The target was the polymerase nucleotidyl transferase domain-containing protein from Cyanophyceae.

Target sequence: MLNQPISTVLTQVQQKLKQLYGEQLEKLILYGSQARGTAQPDSDIDILIVLKDVFNYSQESEKISQLIADLCLEYNVLISCAFANSEQLENYDSGFFGNVRKDGLVI

Starting nanobody binder, numbered sequentially along the chain: ELQLVESGGGLVQAGGSLTVSCAASGFIFSRYAMGWSRQAPGKERELVAAISADGTGTYADTVKGRFTISRDNAKNTLYLQMNSLKPEDTAMYYCAKIGVGPPESPKYWGQGTQVTVSG

Structure prediction before any mutation:
């Protein structure tokens, strides 16, 4: 089994999520240690999925569950996703969204 | 708040069977994919099995046909049944939440449970 660079994994995540969400997908943001450049070999790949419309967190989680599990096994990585809409990303006063605004990288 | 606690490891002879389990809390277990990884001394961590929220299992080639991942959503428990064990399966086995969590949930592998296959 060969390790893949993170860019290969991110490309696959982008392609699959664009296929699944189409026009509802506003953007994808890499955050966490990968975005800060402090990742260790076993670090998660943390992705924020930004949707254009109001969403139900549990429903969207179920929708991507199999897709994310398949990618994790294929590339021997852990991929962790969170959901937001643009209002949350830009305006919510939380430690999480503050850090994403500060350190996140649009991919 | 998120906790993953592995148990059930031990010493087993080659050809034997063992089931490890993972008690999960701090999230809605039934909504997420889960996985098992392992790490042997001096080796890189290897994801060996994953199970979707709806219960579909997927396996690495090294364990396919011998290992079975399963979940009991009523008990918030993940299982890995390991049959036809080989010395090469000796490793620390870790449970992991895969996919989506609340934005501020900690992400970690549990402390792991040691499986040692002799012979």
């Amino acid at each position: 089994m060969l390790n893949q660079p993170i860019s290969t994994v991110l490309t696959q995540v982008q392609q699959k999520l664009k296929q699944l969400y189409g026009e509802q997908l506003e953007k994808l943001i890499l955050y966490g240690s990968q975005a800060r450049g402090t990742a260790q070999p076993d670090s998660d790949i943390d992705i924020l999925i930004v949707l254009k419309d109001v969403f139900n967190y549990s429903q969207e989680s179920e929708k991507i569950s199999q897709l994310i599990a398949d990618l994790c096994l294929e590339y021997n990585v852990l991929i962790s996703c969170a959901f937001a809409n643009s209002e949350q990303l830009e305006n919510y006063d939380s430690g999480f969204f503050g850090n994403v605004r500060k350190d996140g990288l649009v991919i | 708040e998120l906790q993953l606690v592995e148990s059930g490891g031990g010493l087993v002879q080659a050809g034997g069977s063992l089931t490890v389990s993972c008690a999960a809390s701090g999230f809605i277990f039934s909504r997420y994919a889960m996985g098992w990884s392992r790490q042997a001394p001096g080796k890189e961590r290897e994801l060996v099995a994953a199970i979707s929220a709806d219960g579909t299992g997927t396996y690495a080639d090294t364990v396919k046909g011998r290992f079975t991942i399963s979940r009991d959503n009523a008990k918030n428990t993940l299982y890995l049944q390991m049959n036809s064990l080989k010395p090469e399966d000796t490793a620390m086995y870790y449970c992991a939440k895969i996919g989506v969590g609340p934005p501020e949930s900690p992400k970690y592998w549990g402390q792991g449970t040691q499986v040692t296959v002799s012979g």

All structures and binding outcomes described here were computed by a predictive model, and none was measured experimentally.

## Mutant 1: P103G+K107R

In the binder's CDR3, P103 rested against target F96, while K107 formed a salt bridge with target D46 and touched target S80. The double mutant scored below the starting design, which remained the template. It could not be placed on the target with confidence. Glycine may have loosened the loop, or arginine may have fitted the lysine site poorly, but the effects were not separable.

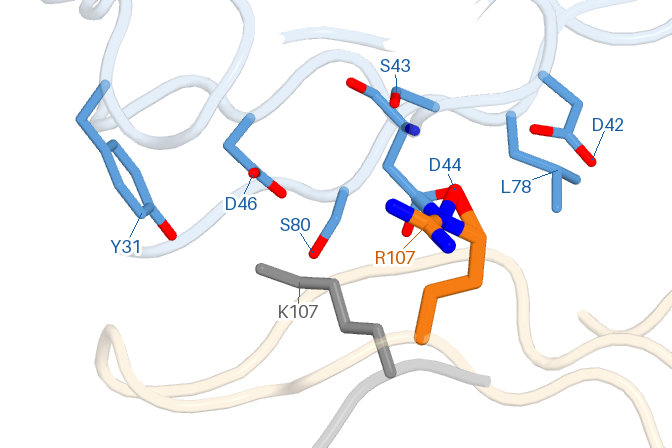
Binder K107R near target D44, D46 and S80, with the old side chain in gray, the new one in orange and target residues in blue. Dashes in these pictures mark polar contacts in a single prediction; some don't hold up in repeat predictions, and the text doesn't count them.

## Mutant 2: P103M+E104S

Both substitutions lay near target F96, which binder P103 contacted and E104 only grazed. The mutant scored about level with the template and was not retained. Neither M103 nor S104 kept a consistent target contact, suggesting that this part of CDR3 contributed little in the starting design.

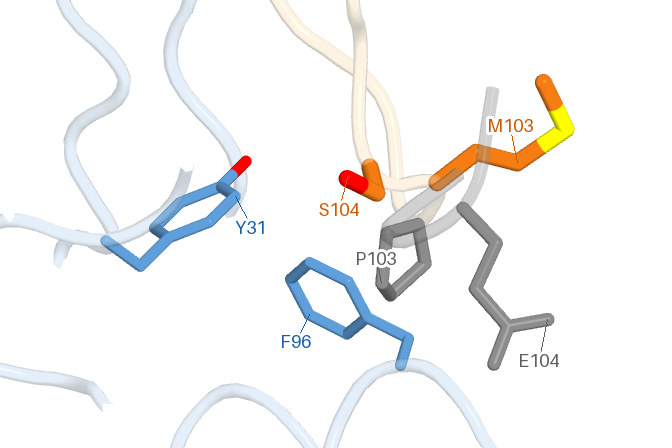
Binder P103M+E104S near target Y31 and F96, with the old binder overlaid on the new pose.

## Mutant 3: G101L

The backbone of binder G101, in CDR3, hydrogen-bonded to target Y57 and to the backbone of target C81. With leucine the score was essentially unchanged, and the template was kept. L101 preserved the C81 bond but not the one to Y57. In the framework, binder R45 lost its bond to target N76, and W109 its contact with target L78. The contacts do not explain why these losses carried no evident cost.

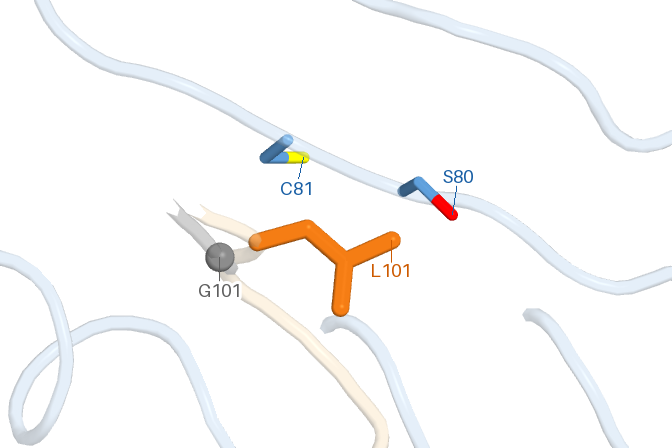
Binder G101L beside target S80 and C81.

## Mutant 4: S52D

Binder S52, in CDR2, lay against Q66 on a target helix and hydrogen-bonded to it. The aspartate mutant was inferior by the score and was dropped. No reliable binding geometry emerged. A carboxylate is costly to bury, and here it may also have been repelled by nearby target D70.

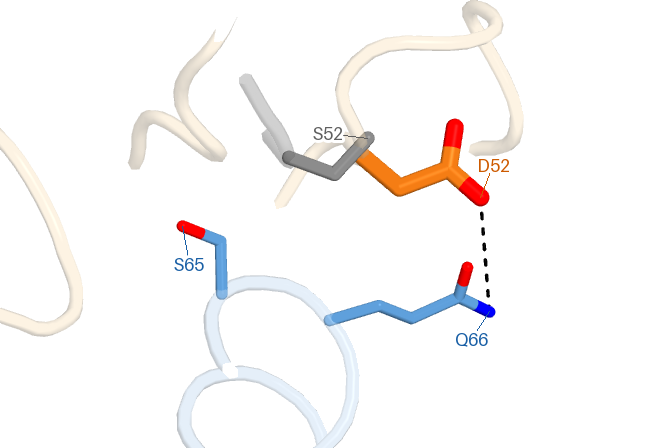
Binder S52D beside target S65 and Q66.

## Mutant 5: A33I+G99N

Binder A33, in CDR1, bonded through its backbone to target S65, and G99, in CDR3, made main-chain hydrogen bonds with target strand residues I79 and C81. The modelled interface improved, and this mutant became the template.

I33 packed against target S65 and I68, while N99 kept only the C81 bond. Binder S52 gained contact with target S65 and I98 with target L78, and V100 gained a backbone bond to target S61 while losing contact with target F83. Better hydrophobic coverage of the helix is a plausible cause, although neither substitution was tested alone.

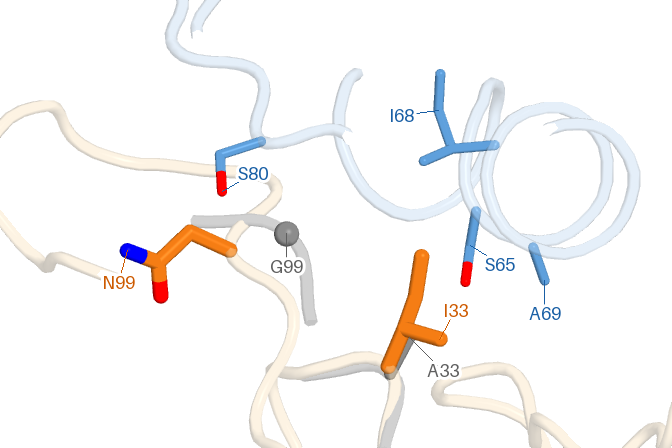
Binder A33I+G99N near target S65, I68, A69 and S80, with the old binder overlaid on the new pose.

## Mutant 6: I98M+G101L

In the new template's CDR3, I98 contacted target C72 and L78, and G101 paired with the backbone of target C81 and F83. The mutant scored far below the template and was discarded. Its position on the target was too uncertain to assign contacts. Either substitution could have disturbed the strand pairing, since the earlier tolerance of G101L need not have carried over to this template.

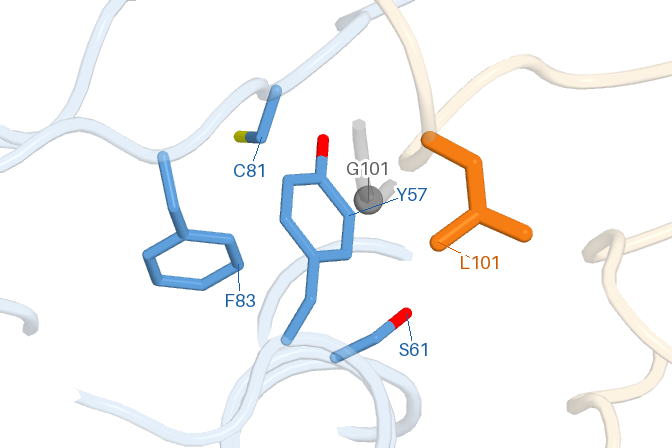
Binder G101L among target Y57, S61, C81 and F83.

## Mutant 7: S52Y

Tyrosine replaced binder S52, which now sat against target S65 and Q66. The modelled interface deteriorated sharply, and serine was retained. The prediction did not settle on a credible complex. Together with S52D, this suggested that the space against the helix suited a small, neutral side chain and accommodated neither an acid nor a large ring.

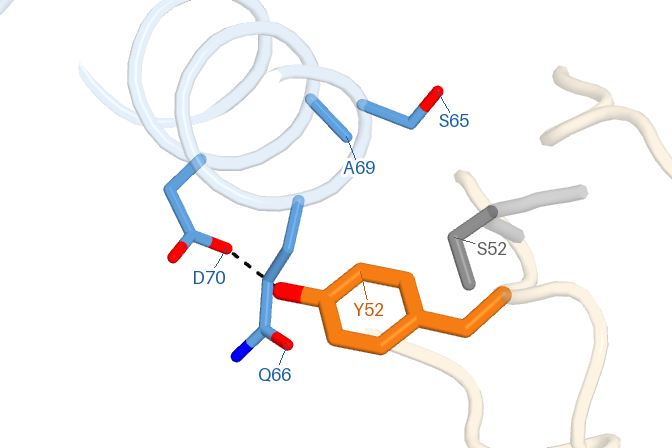
Binder S52Y near target S65, Q66, A69 and D70.

## Mutant 8: D54H

Binder D54, in CDR2, had no persistent contact with the target. The histidine mutant scored above the template and replaced it. H54 lay against target E62 and hydrogen-bonded to its backbone, while binder E104 gained contact with target F96. The substitution probably helped by removing a negative charge near a glutamate and supplying a ring able both to pack and to donate a hydrogen bond.

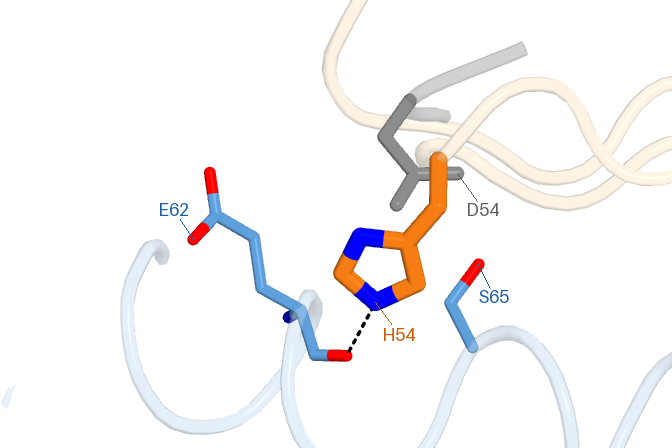
Binder D54H beside target E62 and S65.

## Mutant 9: N99P

Binder N99, in CDR3, made a main-chain hydrogen bond with target C81. Proline was inferior by the score and was not carried forward. P99 kept that bond and added contact with target S80, so the contacts alone did not account for the decline. Proline restricts backbone angles and lacks an amide hydrogen, which may have suited this strand-like segment poorly.

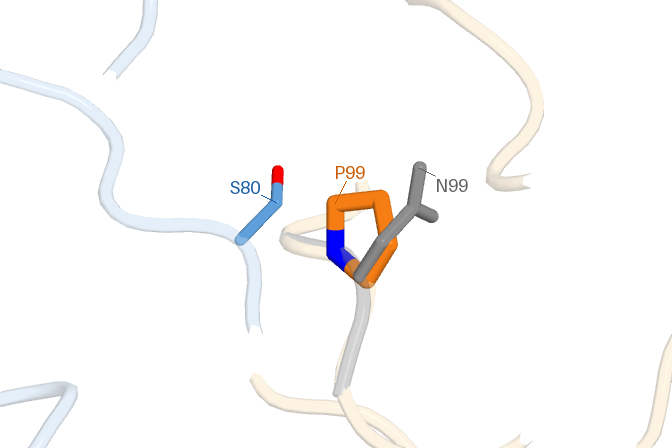
Binder N99P beside target S80.

## Mutant 10: T58I

Binder T58, in CDR2, hydrogen-bonded to target Q66 and D70 and touched target L73. With isoleucine, the design scored far below the template, which was kept.

I58 contacted target A69, D70 and L73 but made no hydrogen bonds. Binder S52 lost its contact with target S65 and its bond to Q66, and L47 parted from target L78, although K107 gained contact with target S80. Because isoleucine is branched like threonine, the likely cause was the exchange of a hydroxyl for nonpolar bulk beside the acidic D70.

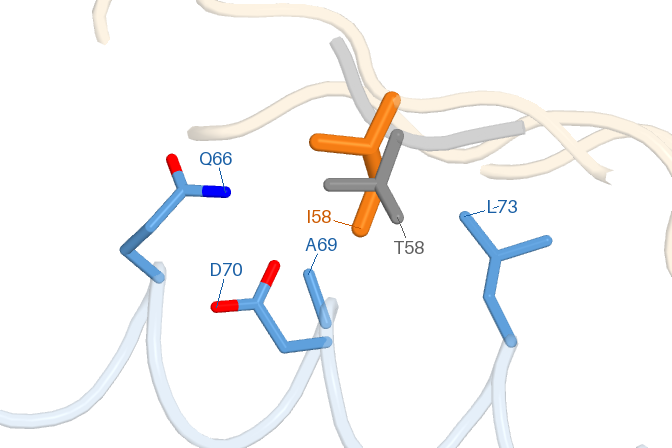
Binder T58I among target Q66, A69, D70 and L73.

## Mutant 11: A53I+V100F

Binder A53, in CDR2, made a backbone hydrogen bond to target S65. V100, in CDR3, made one to target S61 and nestled against target S61 and I64. The modelled interface deteriorated, and the pair was not adopted.

Both new residues touched more of the target: I53 added packing against E62 and S65, and F100 reached S61, I64, S65, I68 and C81. However, the bond to target S61 disappeared, as did the pairing of binder G101 with target F83 and the contact of P103 with target Y57. Added bulk may have displaced CDR3, though this mutant alone could not identify the substitution responsible.

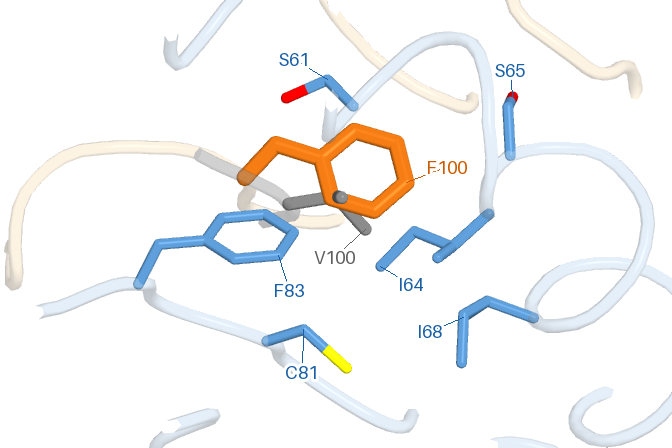
Binder V100F among target S61, I64, S65, I68, C81 and F83.

## Mutant 12: T58Y+K107A

Binder T58 bonded to target Q66 and D70 and touched L73, while K107 formed salt bridges with target D44 and D46. The mutant was markedly inferior by the score, leaving the template unchanged.

Y58 leaned on target Q66 and A69 without hydrogen bonding, and A107 made no lasting contact. Binder I33 lost target A69, and S52 again lost its contact with target S65 and its bond to Q66. Polar interactions had been removed at separate sites, and either loss could have contributed.

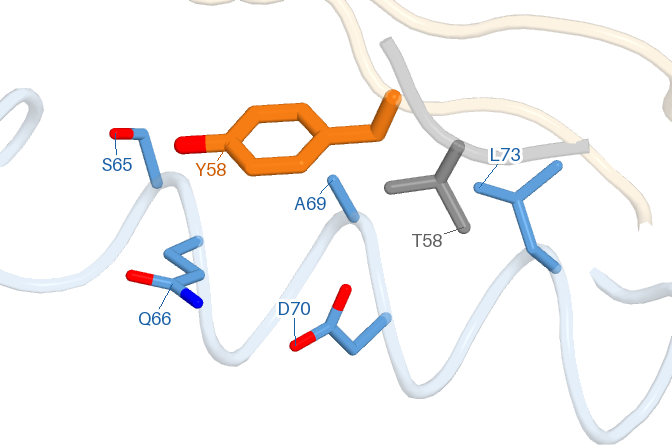
Binder T58Y near target S65, Q66, A69, D70 and L73.

## Mutant 13: T56L+N99T

Binder T56, in CDR2, touched target Q66, and N99 paired with the backbone of target C81. The combination scored far below the template and was set aside. L56 and T99 preserved those contacts, but binder T58 lost its hydrogen bonds to target Q66 and D70. Leucine may have disturbed that neighbouring polar network, or a branched residue at 99 may have strained CDR3; neither was examined separately.

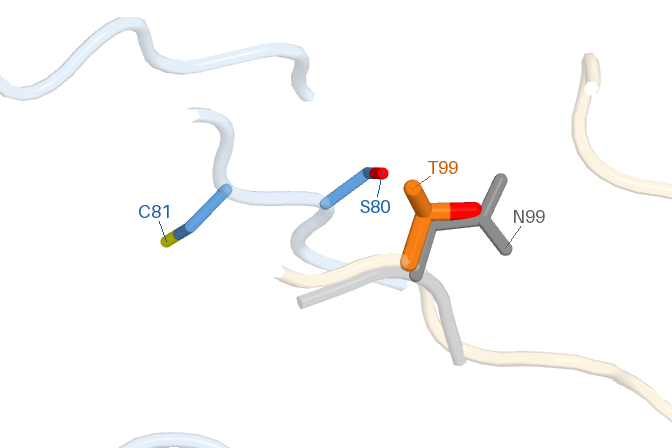
Binder N99T beside target S80 and C81.

## Mutant 14: T58S

This substitution removed the methyl group from binder T58, whose partners were target Q66, D70 and L73, while keeping a hydroxyl. The mutant scored below the template, so threonine stayed. S58 retained the D70 bond and the L73 contact but not the bond to Q66. The penalty was smaller than for isoleucine, consistent with the hydroxyl mattering most and the methyl helping to orient it and fill space.

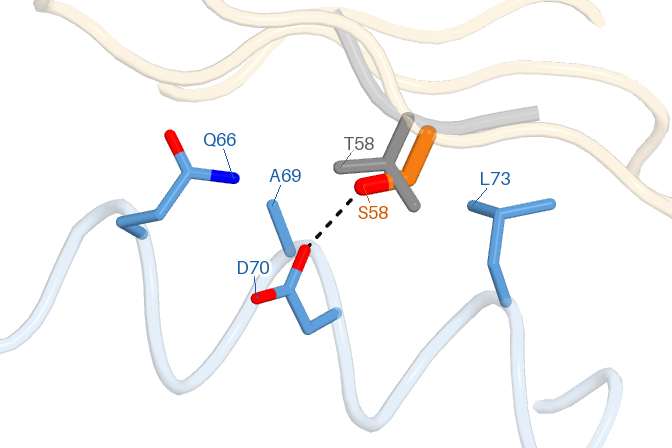
Binder T58S among target Q66, A69, D70 and L73.

## Mutant 15: I98M

Binder I98, in CDR3, occupied a hydrophobic patch formed by target C72 and L78. With methionine alone, the modelled interface deteriorated substantially, and the template was retained.

M98 reached the same residues, but binder G101 lost its pairing with target F83, and P103 its contact with target Y57. The compact, branched isoleucine probably positioned the rest of the loop better than flexible methionine. This substitution could by itself have accounted for the result of mutant 6.

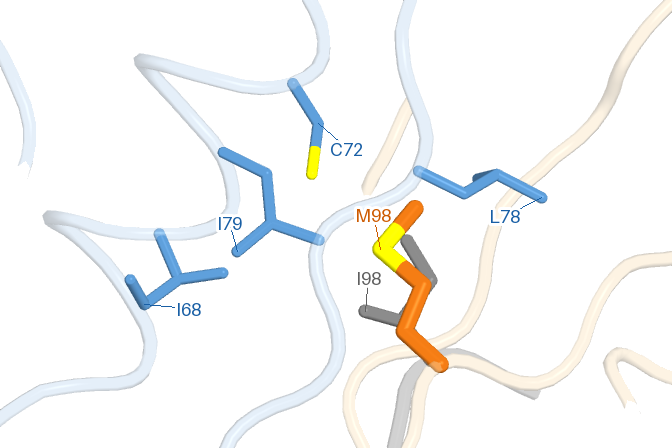
Binder I98M among target I68, C72, L78 and I79.

## Mutant 16: E104V

Binder E104, in CDR3, lay against target F96 and hydrogen-bonded to its backbone. Valine proved inferior by the score and was not kept. V104 still touched F96 but lacked the bond, and binder K107 lost its salt bridge to target D46, while N99 gained contact with target S80. The glutamate may have helped hold this end of CDR3 in a shape that let K107 reach D46.

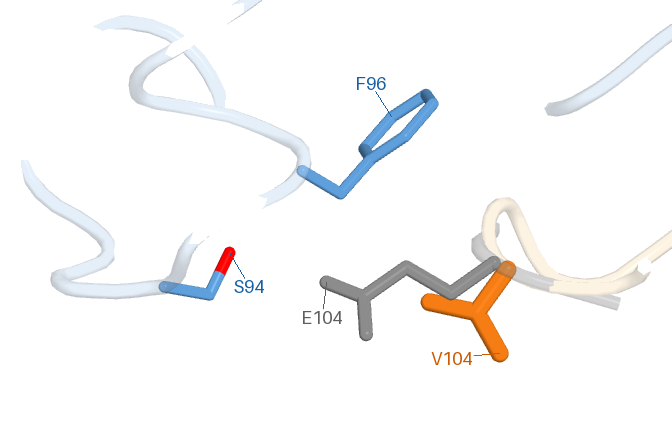
Binder E104V beside target S94 and F96.

## Mutant 17: G101I

Isoleucine replaced binder G101, whose main chain paired with target C81 and F83. The mutant scored far below the template and was discarded. No dependable placement on the target was obtained. Since leucine had been tolerated in the starting design, glycine was not an absolute requirement. Branching close to the backbone may have been the obstacle, or the pairing with F83 in later templates may have left little room for a side chain.

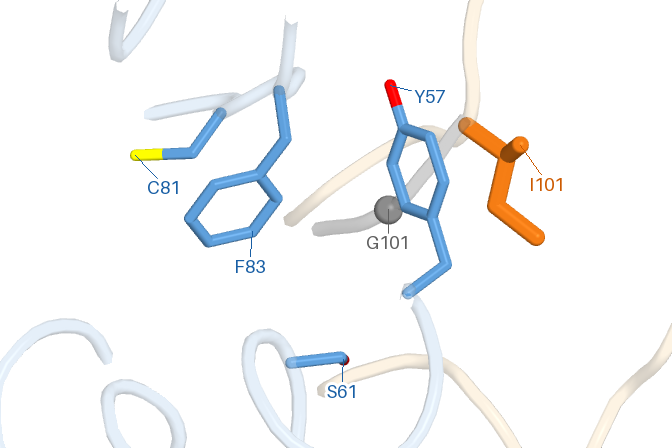
Binder G101I among target Y57, S61, C81 and F83.

## Mutant 18: A53I

Binder A53, which bonded through its backbone to target S65, was here substituted on its own. The mutant was superior by the score and became the template.

I53 kept that bond and added packing against target E62 and S65, probably covering helix surface that alanine could not reach. Binder T58 gained contact with target A69 and lost its bond to Q66, which was evidently dispensable here. The result pointed to V100F as the unfavorable substitution in mutant 11.

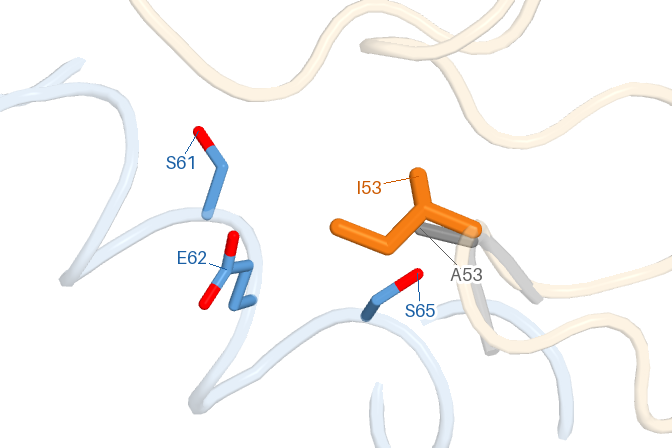
Binder A53I beside target S61, E62 and S65.

## Mutant 19: N99K

Lysine replaced binder N99, which engaged target C81 through the main chain. The modelled interface deteriorated severely, and asparagine was retained. K99 kept the C81 bond, touched target S80 and hydrogen-bonded to target Y31, but binder V100 lost its packing against target I68 and C81. The long, charged side chain may have shifted its neighbour away from the hydrophobic surface, at a cost that the new contacts did not repay.

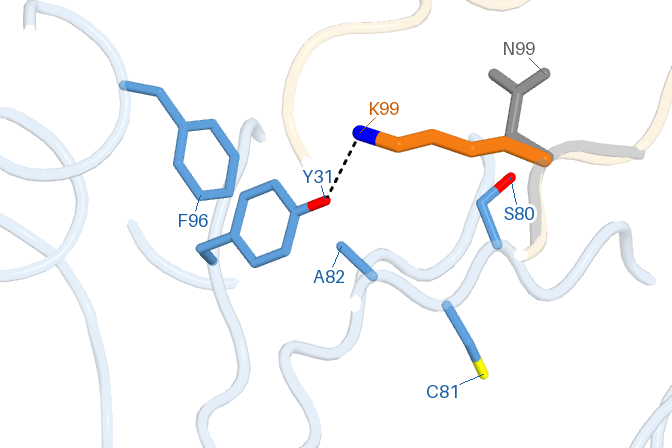
Binder N99K near target Y31, S80, C81, A82 and F96.

## Final design and target preferences

The best design was mutant 18, which carried A33I+A53I+D54H+G99N. It scored far above the starting design, and its interface was predicted with confidence.

Final sequence: ELQLVESGGGLVQAGGSLTVSCAASGFIFSRYIMGWSRQAPGKERELVAAISIHGTGTYADTVKGRFTISRDNAKNTLYLQMNSLKPEDTAMYYCAKINVGPPESPKYWGQGTQVTVSG

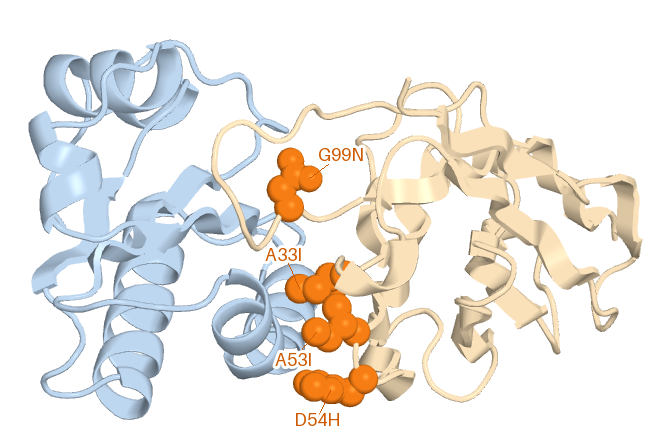
The whole final complex, with the target in pale blue, the binder in pale orange and side chains that differ from the start as orange spheres.

Along the target helix bearing E62 to L73, the predictions favored branched hydrophobic residues at binder positions 33 and 53, although I33 was introduced only together with N99. Histidine was preferred to aspartate at 54, beside target E62. Small hydroxyl-bearing residues suited the polar part of the helix, with S52 bonding to target Q66 and T58 to target D70. An acid or aromatic ring at 52 was disfavored, as was every replacement tried at 58.

Along the target strand containing C81, the predictions favored a CDR3 that preserved backbone pairing. This meant isoleucine at 98 against target C72 and L78, asparagine over proline or lysine at 99, a compact valine at 100 against target I64 and I68, and glycine over isoleucine at 101. Further along, binder P103 contacted target Y57, F96 and F97, glutamate was preferred to valine at 104, and K107 supplied a positive charge for target D44 and D46, though it was never varied alone. Binder framework residues L47 and W109, which were not substituted, added hydrophobic contact around target L78.

Overall, the predictions favored adding moderate bulk where small residues left the helix uncovered. They disfavored larger side chains that displaced the CDR3 backbone or broke the bond to target D70, even when those side chains made new contacts of their own.